Substitutions in a minibinder against ThiS

The target was the thiamine biosynthesis protein ThiS from Vibrionaceae.

Target sequence: MAIIRIPTTMQKYTHHAVTVEVQGETVQAALEQLVTIHPELKQIIFSDNNQLKGYLNIFINEKNIREAEYLKTKISDDLELLLLPAVVGG

Starting binder sequence: SEILKLQIKDIVETMIRILRRHGEEEDVEEVRKQYEEFKENNYLSDIFRLVIRIGKKFKGFPLMRFLVKQLKDILKKLLQ

Every structure and binding outcome below came from computation rather than experiment.

Round 1 tested Gln7→Asn in the binder's first helix, where glutamine brushed the target's Thr9 and Ala86 through Val88. The substitution was predicted to be a wash, so the starting design remained the baseline. Asparagine grazed target Thr9, Pro85 and Val87, and some contacts elsewhere rearranged. Shortening a loosely engaged amide probably mattered little.

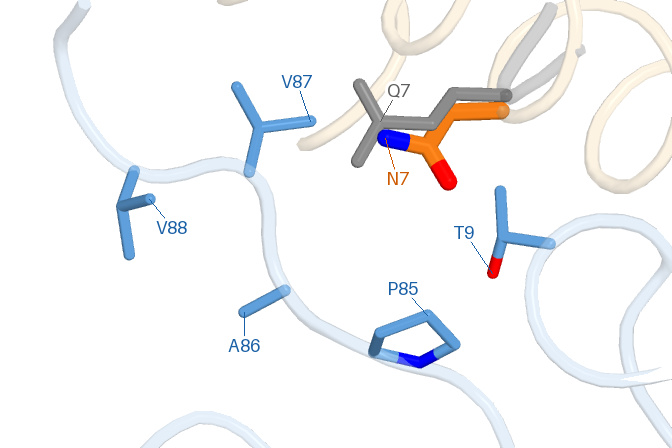
Gln7→Asn, with the old side chain in gray, the new one in orange, and target Thr9 and Pro85 through Val88 in blue. The close-ups each come from a single predicted structure, whose polar contacts are dashed; only those that persist from model to model count as bonds in the text.

Round 2 tested Ile18→Val in helix 1, where isoleucine lightly touched the target's Glu62. The variant was a stronger predicted binder and became the baseline. Valine, a methylene group smaller, made the same faint contact, so the contacts did not explain the gain.

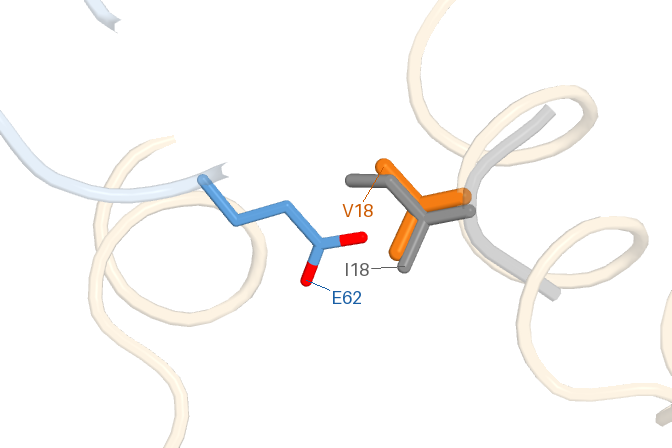
Ile18→Val beside target Glu62.

Round 3 tested Arg21→Lys in helix 1, where arginine formed a salt bridge with the target's Glu62. Per the model, this probably left recognition intact, and the baseline stood. Lysine kept the positive charge but only grazed Glu62, while binder His22 settled against that glutamate, perhaps offsetting the lost bridge.

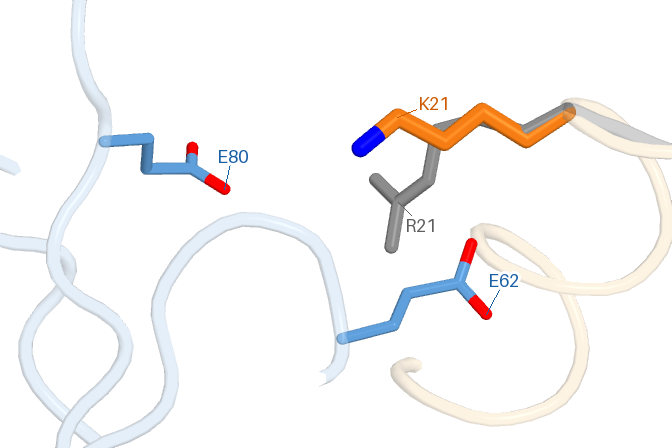
Arg21→Lys with target Glu62 and Glu80.

Round 4 repeated Gln7→Asn on the Val18 baseline, in which the glutamine rested against the target's Val87. It did essentially nothing to computed binding and was not kept. Asparagine also rested against Val87, suggesting that either length of side chain could supply this contact.

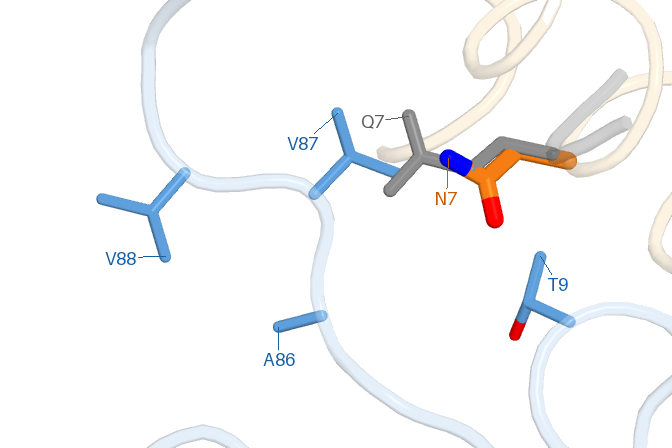
Gln7→Asn with target Thr9, Ala86, Val87 and Val88.

Round 5 tested Ile11→Tyr in helix 1, where isoleucine only just reached the target's Val87. The model estimated that it boosted binding, and it joined the baseline. Tyrosine lay against target Leu84 and Val87 and hydrogen-bonded to the backbone of Pro85 and Val87. Binder Phe66 also gained contact with target Ala86, while binder Lys77 loosened from target Gly89. The likely advantage was a longer side chain combining a ring to cover nonpolar surface with a hydroxyl to engage exposed backbone.

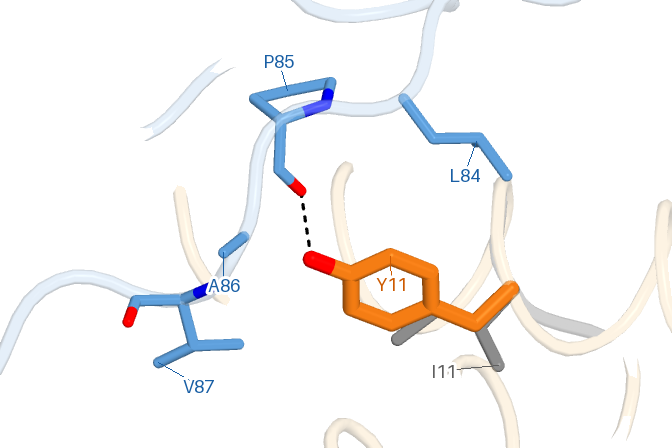
Ile11→Tyr with target Leu84, Pro85, Ala86 and Val87.

Round 6 tested Leu63→Glu in helix 4. Leucine nestled against the target's Phe59, Glu62 and Leu82, and its backbone hydrogen-bonded to that of Glu62. So edited, the binder was expected to bind far less strongly, and leucine stayed. Glutamate retained the backbone bond and the Phe59 and Glu62 contacts but lost Leu82. Placing a negative charge on a hydrophobic patch, next to another glutamate, was probably costly.

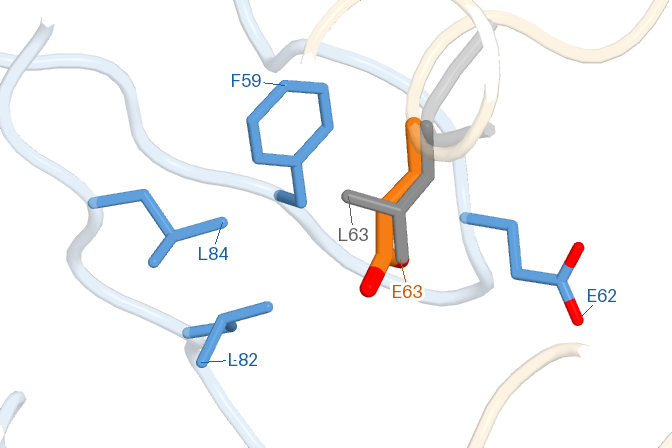
Leu63→Glu with target Phe59, Glu62, Leu82 and Leu84.

Round 7 tested Leu6→Gln in helix 1, where leucine skimmed the target's Thr8 and Thr9. The prediction was a likely wash, leaving the baseline unchanged. Glutamine sat more closely against both threonines, but binder Asp10 lost its hydrogen bond to the Thr9 backbone. These shifts may have been minor or may have cancelled out.

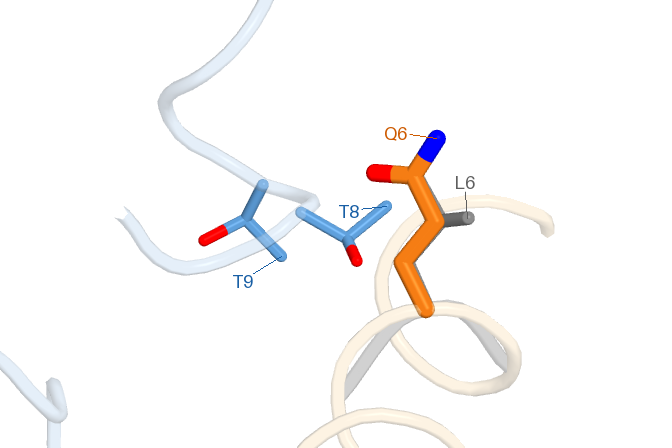
Leu6→Gln with target Thr8 and Thr9.

Round 8 tested Lys33→Arg in helix 2, where lysine had no lasting contact with the target. The variant was modelled as an equally effective binder and was set aside. Arginine likewise stayed clear of the target, as might be expected for a charge-preserving swap outside the interface. The bond from binder Asp10 to target Thr9 disappeared again, without evident cost.

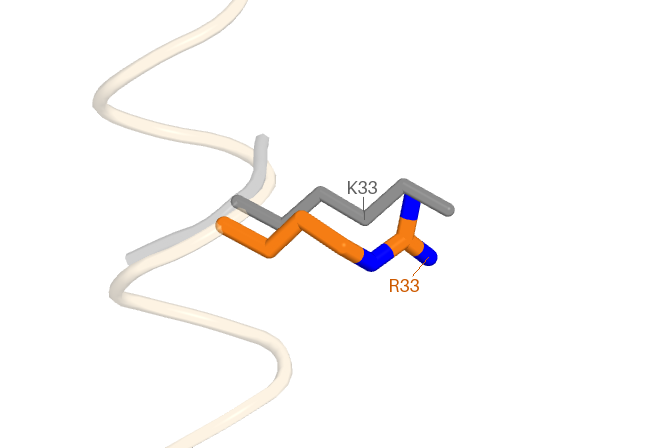
Lys33→Arg, with no target residue near enough to draw.

Round 9 tested Lys77→Ile in helix 4, where lysine brushed the target's tail, Val87 through Gly90. Per the model, recognition was probably unaffected, and the baseline held. Isoleucine made no persistent target contact, and the bond from binder Asp10 to target Thr9 was absent. The lysine's glancing contacts apparently contributed little.

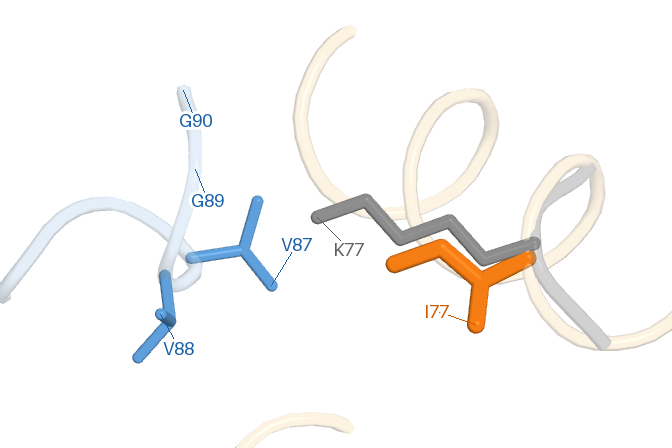
Lys77→Ile with target Val87 through Gly90.

Round 10 tested Gln7→Trp/Phe66→Leu/Gln70→Leu/Ile74→Thr. In helix 1, Gln7 grazed the target's Thr9 and Pro85 through Val87. In helix 4, Phe66 covered target Asn57, Phe59, Leu84 and Ala86. Binder Gln70 leaned on target Ala86 and hydrogen-bonded to the backbone of Val87, a residue that binder Ile74 also pressed against. The combination greatly reduced predicted binding and was discarded.

Binder Trp7 made closer contacts than glutamine had, but Leu66 missed target Ala86, Leu70 lacked the hydrogen bond, and Thr74 scarcely reached target Val87. Hydrogen bonds to target Thr9 and Glu62 also vanished. A loosened hold by helix 4 was a plausible cause, although no single substitution could be blamed.

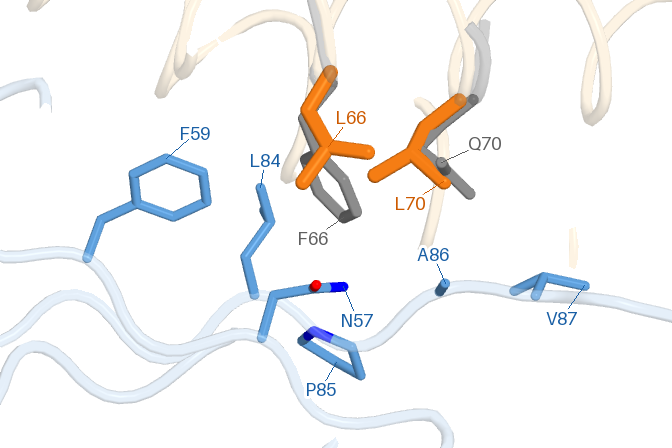
Phe66→Leu/Gln70→Leu with target Asn57, Phe59 and Leu84 through Val87.

Round 11 tested Ile47→Leu in helix 3, where isoleucine made no sustained target contact. The model estimated that binding did not change, so isoleucine was retained. Leucine did not engage the target either, and binder Asp10 again let go of target Thr9. Exchanging similar hydrophobic residues away from the interface probably disturbed little.

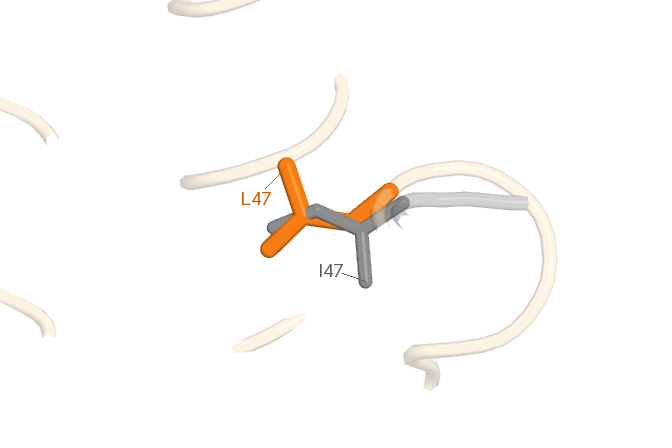
Ile47→Leu, with no target residue near enough to draw.

Round 12 tested Arg17→Gly in helix 1, where arginine lay against the target's Arg5, bringing positive charges together. With this substitution, the binder was expected to bind about as strongly, and the baseline stood. Glycine had no stable target contact. Relief from repulsion may have been balanced by lost packing or by glycine's poor fit in helices.

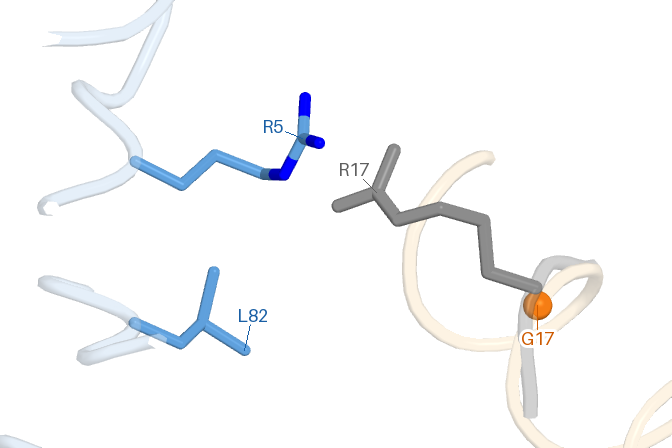
Arg17→Gly with target Arg5 and Leu82.

Round 13 tested Lys77→Gln, returning to the helix 4 lysine that skimmed the target's Val87 through Gly90. This was computed to be a likely wash and was not adopted. Glutamine lightly touched target Val87, Gly89 and Gly90. Like isoleucine before it, it suggested that this position did not need a positive charge.

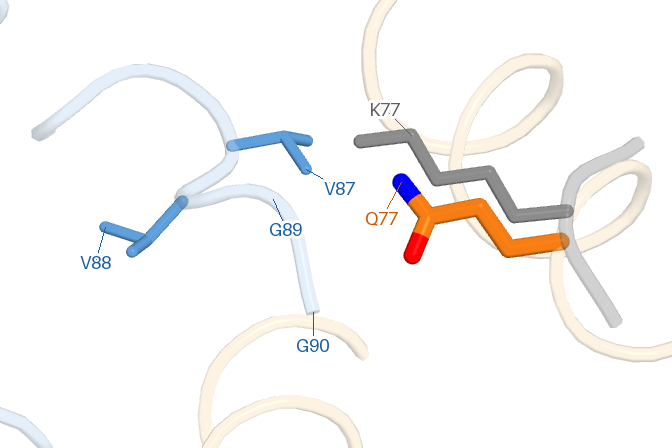
Lys77→Gln with target Val87 through Gly90.

Round 14 tested Leu6→Tyr, at the helix 1 leucine that just reached the target's Thr8 and Thr9. The variant was predicted to be as effective as the baseline, which was kept. Tyrosine rested on Thr8, while binder Asp10 lost its bond to Thr9. As with glutamine, closer contact here seemed to bring no net benefit.

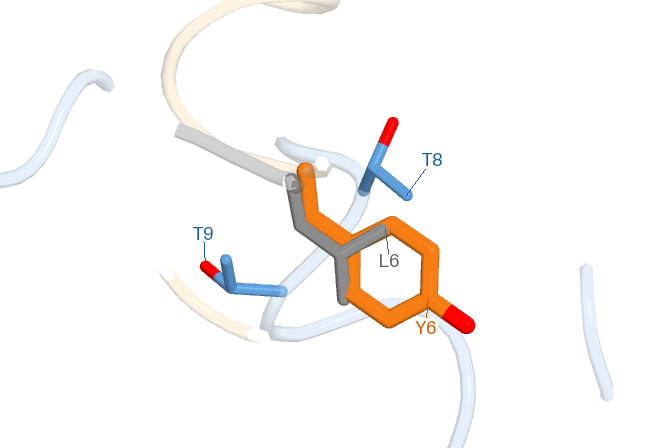
Leu6→Tyr with target Thr8 and Thr9.

Round 15 tested Arg21→His in helix 1, where arginine lay along the target's Glu62 and formed a salt bridge with it. Per the model, recognition probably remained intact, and arginine stayed. Histidine only brushed Glu62, while binder His22 closed in on it. This echoed the lysine result and suggested that the bridge was dispensable.

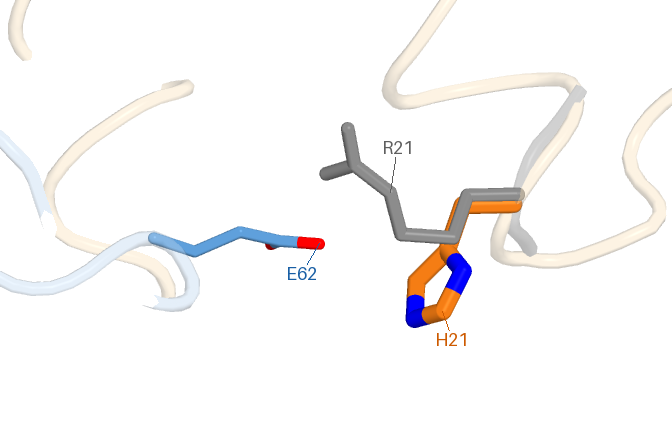
Arg21→His beside target Glu62.

Round 16 tested Lys57→Glu/Gly60→Arg/Pro62→Ser/Lys77→Tyr. Lys57 in helix 3 and Gly60 in the following loop had no lasting target contact. In helix 4, Pro62 grazed the target's Phe59, Glu62 and Glu67, and Lys77 brushed its tail. Together the substitutions improved predicted binding, and all were carried forward.

Binder Ser62 formed a backbone-to-backbone hydrogen bond with target Glu62, and also bonded to target Glu67 and the backbone of target Asn64. Binder Arg60 skimmed target Lys63, while binder Glu57 and Tyr77 made no steady contact. The binder's His22 and Phe61 settled against target Glu62. Serine offered a plausible explanation because, unlike proline, it has a backbone NH and a hydroxyl, but it was never tested alone.

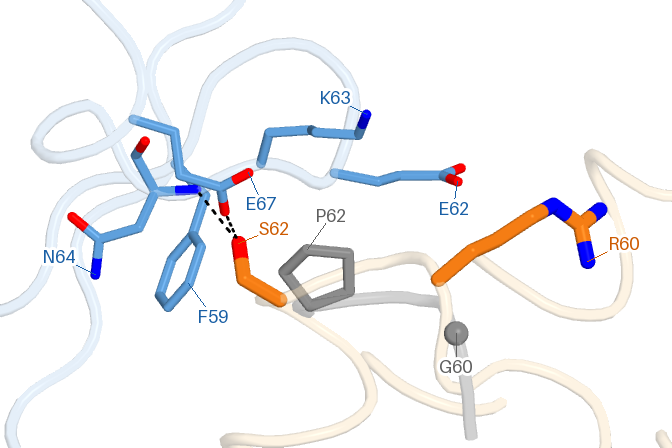
Pro62→Ser/Gly60→Arg with target Phe59, Glu62, Lys63, Asn64 and Glu67.

The best design overall carried Ile11→Tyr/Ile18→Val/Lys57→Glu/Gly60→Arg/Pro62→Ser/Lys77→Tyr. It was predicted to bind far better than the starting design, with a confidently modelled interface.

Final binder sequence: SEILKLQIKDYVETMIRVLRRHGEEEDVEEVRKQYEEFKENNYLSDIFRLVIRIGKEFKRFSLMRFLVKQLKDILKYLLQ

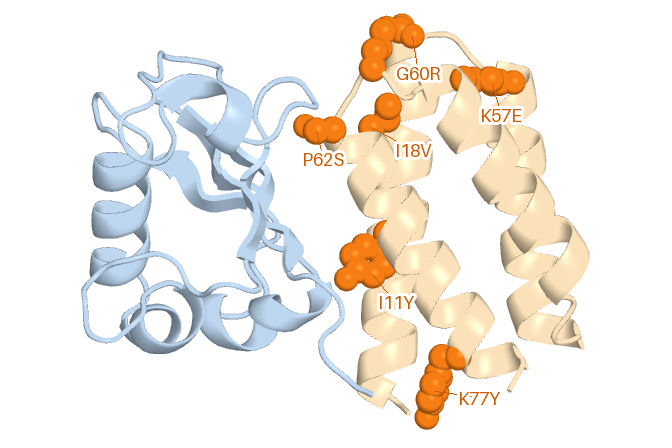
The final complex, with the target in pale blue, the binder in pale orange and the side chains that differ from the start as orange spheres.

Against ThiS, the predictions favored hydrophobic packing bordered by hydrogen bonds, mostly from binder helices 1 and 4. The binder's Leu63, Phe66 and Ile74 covered the target surface formed by Phe59, Leu82, Leu84, Ala86 and Val87. Tyrosine at binder position 11 combined packing with bonds to the backbone of target Pro85 and Val87, and binder Gln70 bonded to the same stretch. Binder Asp10 held target Thr8, though it was never varied. Near target Glu62, the predictions preferred valine to isoleucine at binder position 18 and, less certainly, a small hydrogen-bonding residue at position 62.

Binder positions 6, 17, 21, 33, 47 and 77 tolerated the single substitutions tried, as did position 7 with asparagine, but these offered no gain. The predictions argued most strongly against a negative charge at binder position 63, and against jointly giving up the aromatic ring at 66, the amide at 70 and the hydrophobic bulk at 74 while placing tryptophan at 7.